Student: A methionine on the target, a lipoyl-binding domain-containing protein, sits among several side chains of a nanobody binder.

The target is: MAEEVHAEIVASVLEVLVKKGDAIAAGDTIVLLESMKMEIPVLAEVAGTIGDVSVSVGDVIQAGDLIAVIDD

The starting nanobody is: QVQLQESGGGLVQPGGSLRLSCAASGFKSDNPTMYWVRQAPEKGLEWVSTILGGGGNTYYKDSVKGRFTVSRDNAKNTLYLQMNSLKPEDAAQYYCAALDKTRYSSNLYRGQGTQVTVSS

A model of the two together, with the target as the first chain:
């Protein structure tokens, strides 16, 4: 079914690399975050289709915030 | 308190190999997600690799795929990066980082780094 992707750290969003409708494979980057000046990609853990993207470049997000939904 | 200590850096010729280690301790969570990042002169901290807590899920920056292998020994709380076929563009200060996430907290930590120099 749907897989929700949540932020695991406090970070700012540097890039959003997917949009609704994109096919995605495990290991693909969904967003690139910055935390402690390090670039940390948020990677898909499952293949599927992006059903929703809840963040935009420049957002500051908290642990637990929804980033994206992956539909199978 | 969380401690991360990298080691294994050094001088190597192009095409050579190095194995980096990161001794880790003090995490509240079991087997945190760990990362390698690197910083070349006049550049930001660039992501290199991620390994999930179980050790079987590994991910790499495209430019290092097939040359670098991340691994972990959870019994020793040690993270490794095997770097083969090193190129001049791989020269950087390499840091390990860890995400210590519990039900109630999430903190990212980074070590002091170890220098990798690639020169002929």
């Amino acid at each position: 079914m749907a897989e929700e992707v949540h932020a695991e750290i406090v970070a700012s969003v540097l890039e959003v690399l997917v949009k609704k409708g994109d096919a995605i494979a495990a290991g693909d980057t969904i967003v690139l975050l910055e935390s402690m000046k390090m670039e940390i990609p948020v990677l898909a853990e499952v293949a599927g289709t992006i059903g929703d993207v809840s963040v935009s470049v420049g957002d500051v997000i908290q642990a637990g915030d929804l980033i994206a939904v992956i539909d199978d | 308190q969380v401690q991360l200590q990298e080691s294994g850096g050094g001088l190597v010729q192009p095409g050579g190999s190095l194995r980096l280690s990161c001794a880790a301790s003090g995490f509240k969570s079991d087997n945190p997600t760990m990362y390698w990042v690197r910083q070349a002169p006049e550049k930001g901290l660039e992501w290199v690799s991620t390994i999930l807590g179980g050790g079987g899920n590994t991910y790499y920056k495209d430019s290092v795929k097939g040359r670098f292998t991340v691994s972990r020994d959870n019994a020793k709380n040690t993270l490794y990066l095997q770097m083969n076929s090193l190129k001049p563009e791989d020269a950087a200060q390499y840091y390990c980082a860890a995400l210590d996430k519990t039900r109630y907290s999430s903190n990212l930590y980074r070590g002091q780094g170890t220098q990798v120099t690639v020169s002929s």

How do they meet?

Tutor: All structures and changes in binding here are computed predictions, unconfirmed by measurement. Numbering is sequential along each chain, not an antibody scheme. That methionine, target Met38, touches binder Val37, Leu45, Ala97, Leu108 and Arg110. Nearby, the binder's CDR3 loop lies against target Glu8 and Ile9.

Student: What does K101R/S106E do in round one?

Tutor: It is predicted to destabilize the complex greatly. In the starting CDR3, Lys101 rests against target Glu8, and Ser106 hydrogen-bonds to that residue's backbone. Glu106 might repel Glu8, but the variant has no reliable pose to check.

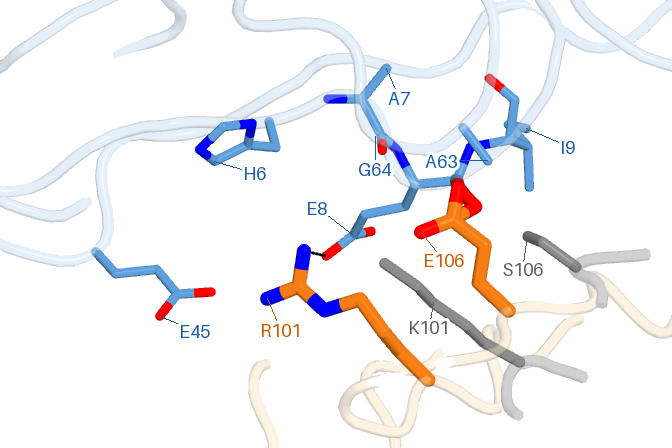
K101R/S106E near target Glu8 and Ile9, with old side chains gray, new ones orange and target residues blue. Here and below, any dashes link polar atoms that lie close in one sampled model; the text counts only contacts that most of the models share.

Student: And S106Y/L108I?

Tutor: Strong destabilization is predicted. Besides replacing the serine, this reshapes CDR3's Leu108, which nestles against target Ser35, Met36 and Met38. The new contacts are uncertain, and either mutation could be responsible.

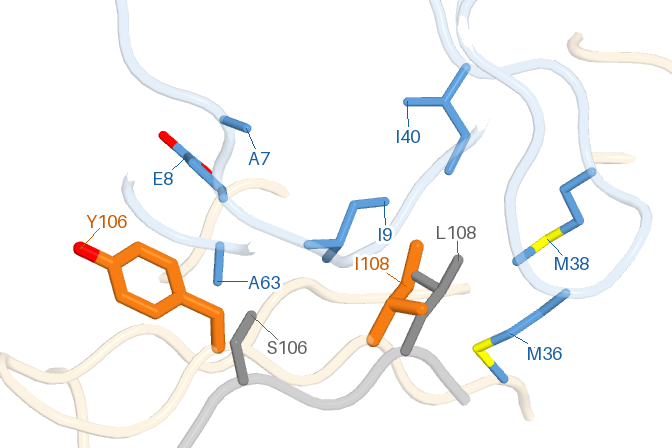
S106Y/L108I beside target Glu8, Met36 and Met38.

Student: What about L108H alone?

Tutor: That is predicted to destabilize the complex severely. The variant cannot be placed confidently, but a polar ring plausibly suits the target's two methionines less well than leucine does.

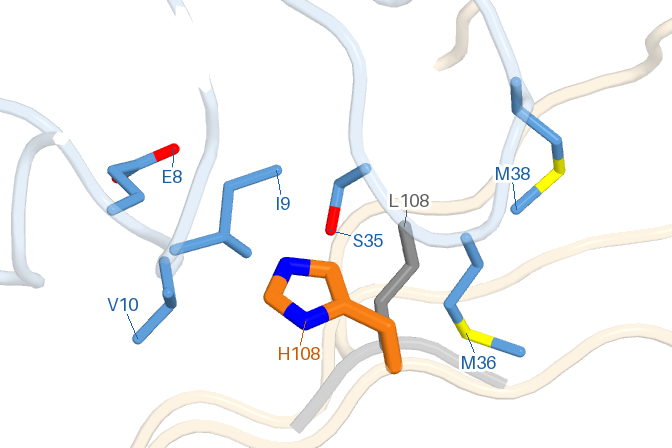
L108H laid onto the earlier pose, near target Ser35, Met36 and Met38.

Student: And L108V, which stays hydrophobic?

Tutor: It too is predicted to be highly destabilizing, with no dependable pose. The shorter valine may fail to reach target Met36 and Met38, so hydrophobicity alone seems insufficient.

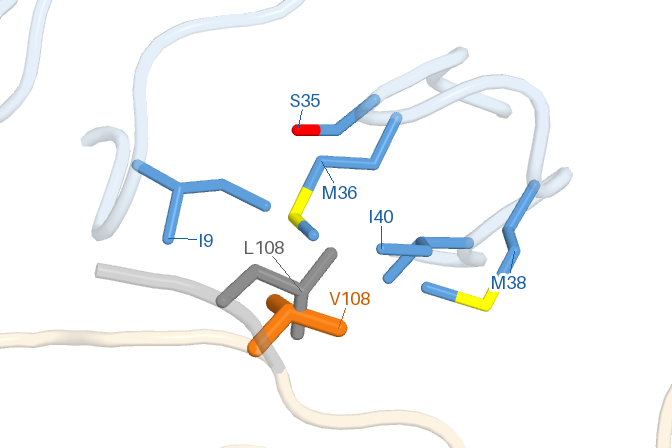
L108V beside target Ser35, Met36 and Met38.

Student: How does K28A/G54K fare?

Tutor: This pair is predicted to stabilize the complex, and it replaces the start as the running best. Neither position 28 in CDR1 nor 54 in CDR2 touches the target steadily, before or after, so contacts don't explain the gain.

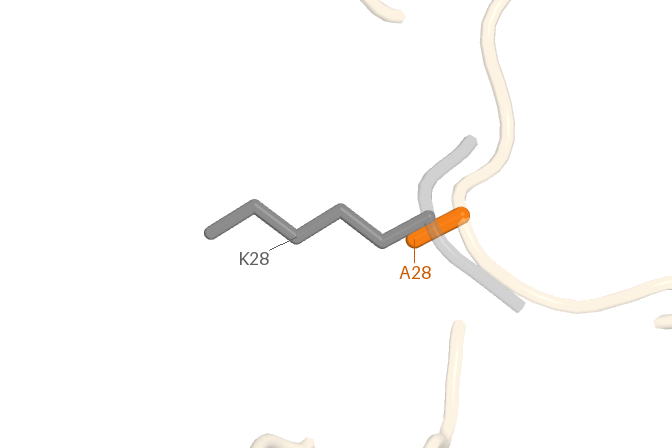
K28A, with no target residue close enough to draw.

Student: On that background, what does Y59L/K101Y do?

Tutor: The prediction is a large destabilization. In the running best, CDR2's Tyr59 lies against target Gly27 and Leu43, while Lys101 forms a salt bridge with target Glu8. Losing either the ring at 59 or the charge could matter, though the new arrangement is unresolved.

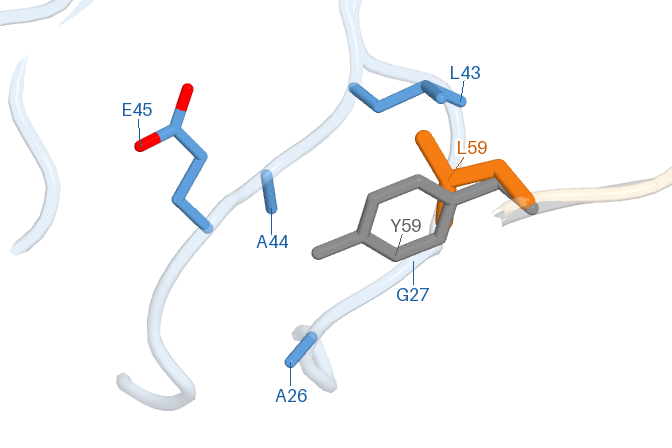
Y59L laid onto the earlier pose, near target Gly27 and Leu43.

Student: What happens with Y35I/A97F?

Tutor: The complex is predicted to be far less stable. CDR1's Tyr35 normally touches target Ile40, and CDR3's small Ala97 meets Met38. Phenylalanine might crowd that methionine, but there is no trustworthy pose, and the two effects cannot be separated.

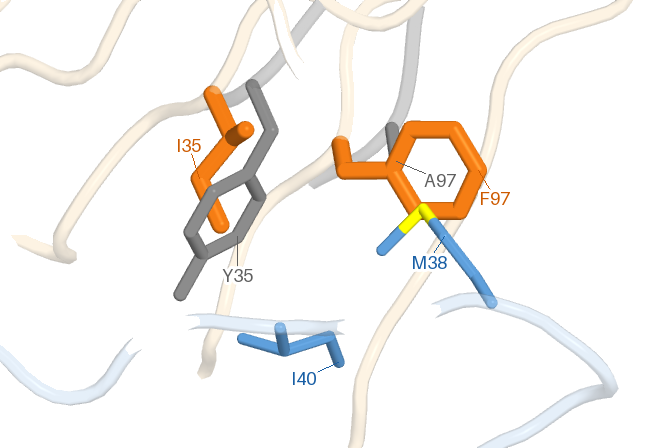
Y35I/A97F beside target Met38 and Ile40.

Student: And Y59D/L108R in round eight?

Tutor: These are predicted to destabilize the complex heavily, leaving its geometry uncertain. Both put charges where the binder meets largely nonpolar target residues: Leu43 at one position, and Ile9, Met36 and Met38 at the other. Shielding those charges from water is probably costly.

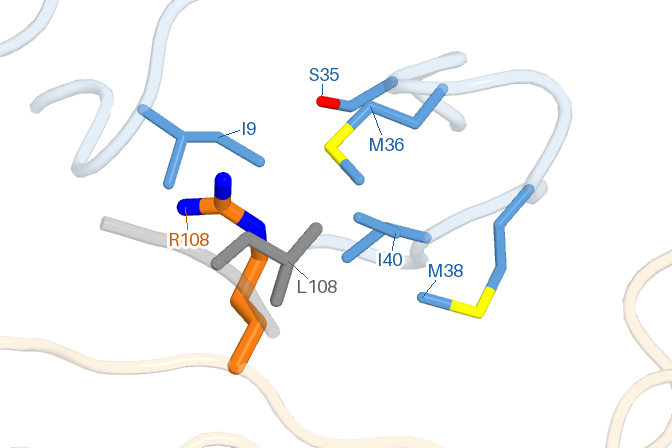
L108R near target Ile9, Met36 and Met38.

Student: What about A28T/S106A?

Tutor: Marked destabilization is predicted, without a reliable pose. Binder Ala28 has no steady contact to lose, whereas Ala106 lacks the hydroxyl that could bond to target Glu8's backbone. That makes position 106 a suspect, although this round doesn't isolate it.

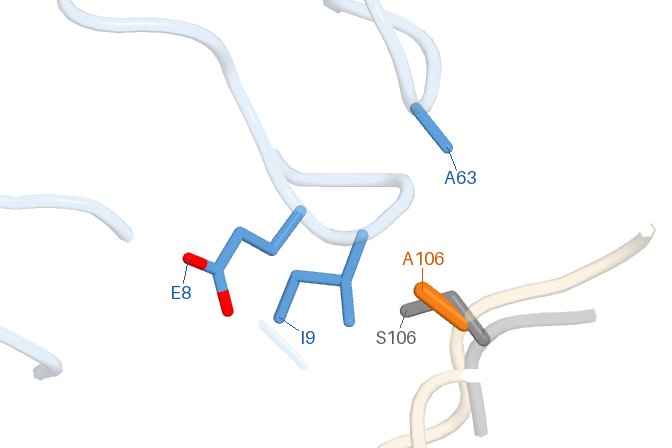
S106A beside target Glu8, Ile9 and Ala63.

Student: How does Y35F/L99F do?

Tutor: It is predicted to destabilize the complex sharply. Binder Tyr35, next to target Ile40, loses its hydroxyl, while CDR3's Leu99, against target Glu8 and Ile9, becomes aromatic. Where either phenylalanine settles is unclear.

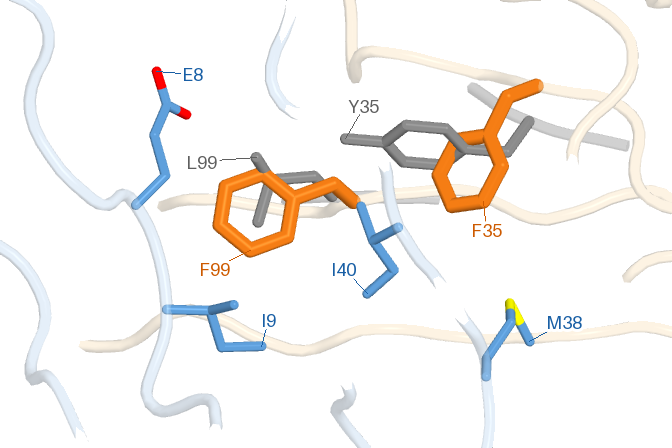
Y35F/L99F near target Glu8, Ile9 and Ile40.

Student: And L99F by itself?

Tutor: Alone, it is still predicted to be strongly destabilizing. No convincing pose emerges, but the rigid ring may be too bulky beside target Glu8 and Ile9. This mutation could account for the previous round, leaving the effect of Y35F unknown.

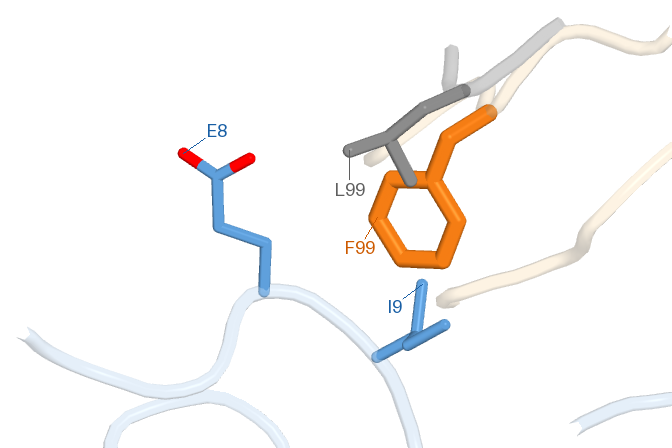
L99F laid onto the earlier pose, beside target Glu8 and Ile9.

Student: What does Y59W change?

Tutor: It is predicted to destabilize the complex, though less drastically. Tryptophan touches target Gly27 and Leu43 just as tyrosine does, so the contacts don't explain the loss. Perhaps the larger ring fits less neatly.

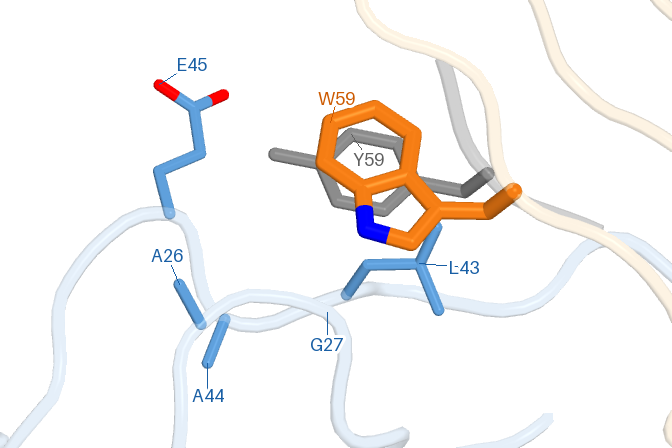
Y59W beside target Gly27 and Leu43.

Student: And D30S/S106P?

Tutor: A large loss of stability is predicted, with the binder's placement in doubt. CDR1's Asp30 has no lasting target contact. Proline removes both the hydroxyl and the backbone NH at 106, which may break the bond to target Glu8, though D30S could contribute.

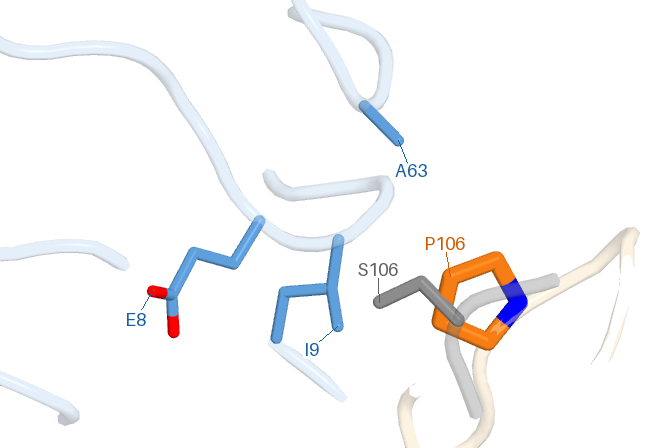
S106P near target Glu8, Ile9 and Ala63.

Student: What comes of L99M/S106M?

Tutor: Together they are predicted to destabilize the complex greatly. Both original residues engage the target's Glu8 loop. Flexible methionines may reproduce neither leucine's shape nor serine's hydrogen bond, but their contacts cannot be assigned.

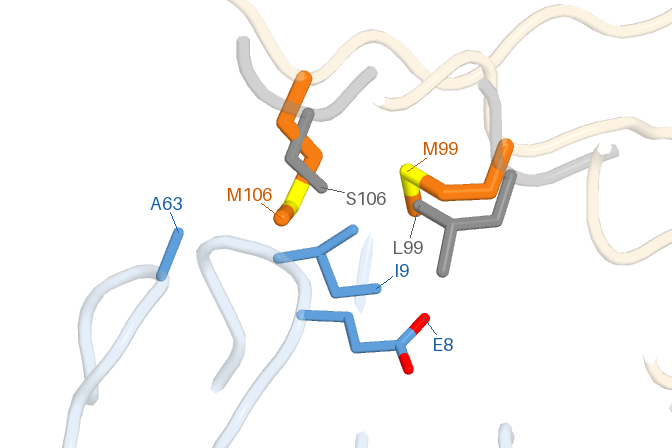
L99M/S106M beside target Glu8, Ile9 and Ala63.

Student: How about Y35R/L108F?

Tutor: Severe destabilization is the prediction, and the pose is uncertain. Arginine brings charge to where tyrosine meets target Ile40, and phenylalanine adds bulk where leucine meets Met36 and Met38. Either could spoil the packing.

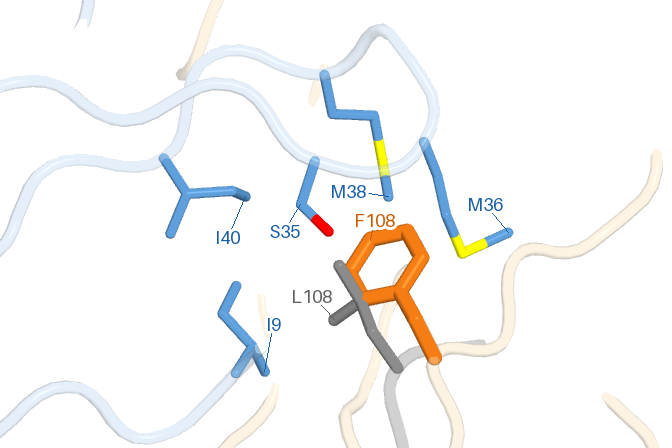
L108F laid onto the earlier pose, near target Met36, Met38 and Ile40.

Student: And K101R/L108A?

Tutor: This pair is predicted to leave the complex much less stable, with no clear pose. Arginine keeps the charge that pairs with target Glu8, while alanine removes most of the side chain facing the methionines. Lost packing would fit the L108V result, but K101R isn't cleared.

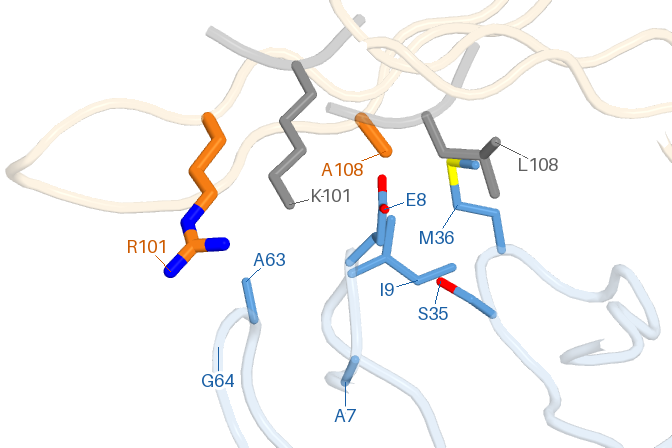
K101R/L108A near target Glu8, Ser35 and Met36.

Student: What does L52K do?

Tutor: It is predicted to stabilize the complex and joins K28A/G54K in the running best. CDR2's Leu52 merely rests against target Glu45, whereas Lys52 forms salt bridges with both Glu8 and Glu45. A positive charge between two acidic side chains probably explains the gain.

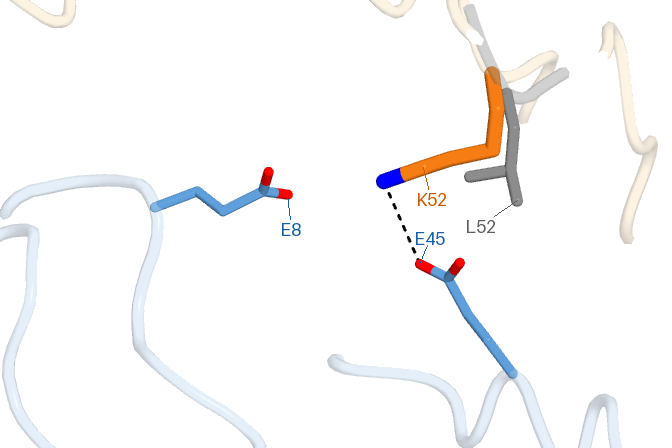
L52K with target Glu8 and Glu45.

Student: With that in place, what about K101V/R103E?

Tutor: Predicted stability is essentially unchanged, so the running best stays. Lys101's salt bridge to target Glu8 gives way to a valine that only grazes it, and CDR3 position 103 has no steady contact either way. The bridge may be dispensable because binder Lys52 also pairs with Glu8.

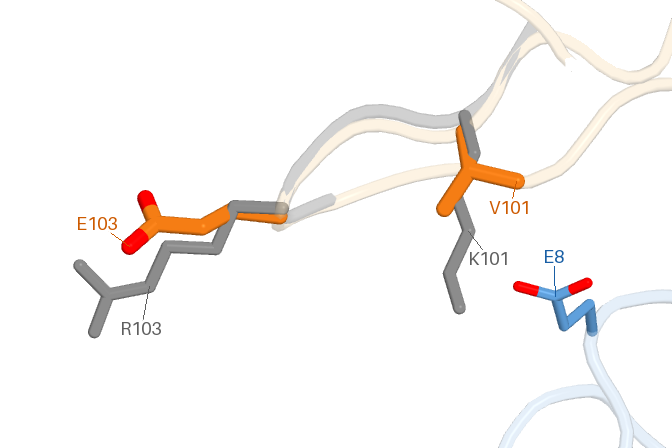
K101V/R103E with target Glu8.

Student: And K101L/R103E?

Tutor: This version is predicted to stabilize the complex and is carried forward. Leu101 trades the salt bridge for packing against target Glu8, while Glu103 still has no steady partner. Only leucine versus valine separates these two rounds, so leucine's longer reach probably helps. The contribution of R103E remains unknown.

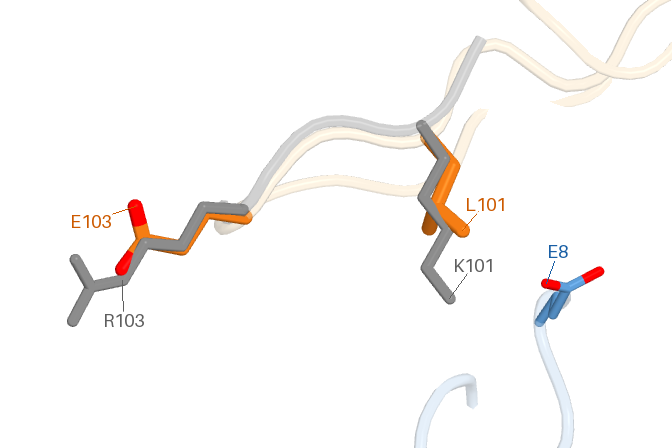
K101L/R103E with target Glu8.

Student: Which design ranks highest overall?

Tutor: The one carrying K28A/L52K/G54K/K101L/R103E. Its complex is predicted to be far more stable than the starting one, with moderate confidence in the modelled interface.

Its sequence is: QVQLQESGGGLVQPGGSLRLSCAASGFASDNPTMYWVRQAPEKGLEWVSTIKGKGGNTYYKDSVKGRFTVSRDNAKNTLYLQMNSLKPEDAAQYYCAALDLTEYSSNLYRGQGTQVTVSS

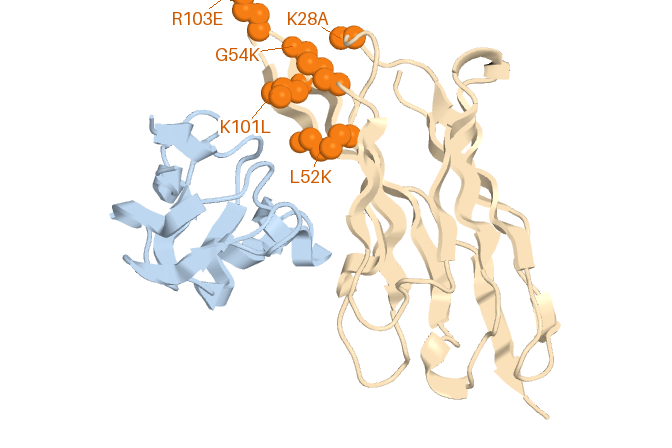
The whole final complex, with the target pale blue, the binder pale orange and side chains that differ from the start as orange spheres.

Student: So what does this target want from a binder?

Tutor: The predictions favor closely fitting nonpolar side chains around target Met36 and Met38, especially binder Leu108, with Val37, Leu45 and Ala97 alongside. Binder Leu45 and Arg110 also hydrogen-bond to the backbones of target Glu39 and Met36, respectively. Aromatic residues cover the neighboring surface: binder Tyr35 on Ile40, Trp47 on Pro41 and Leu43, and Tyr59 on Gly27 and Leu43. Binder positions 37, 45, 47 and 110 are never varied, so their roles rest on modelled contacts alone.

Around target Glu8, the predictions favor leucines at binder positions 99 and 101, serine at 106, and a lysine at 52 that also reaches target Glu45. They disfavor histidine or valine at 108 and bulkier side chains at 99 or 59. Replacing Ser106, Tyr35 or Ala97, or putting charges against the nonpolar patches, also looks risky, although that evidence comes only from paired mutations.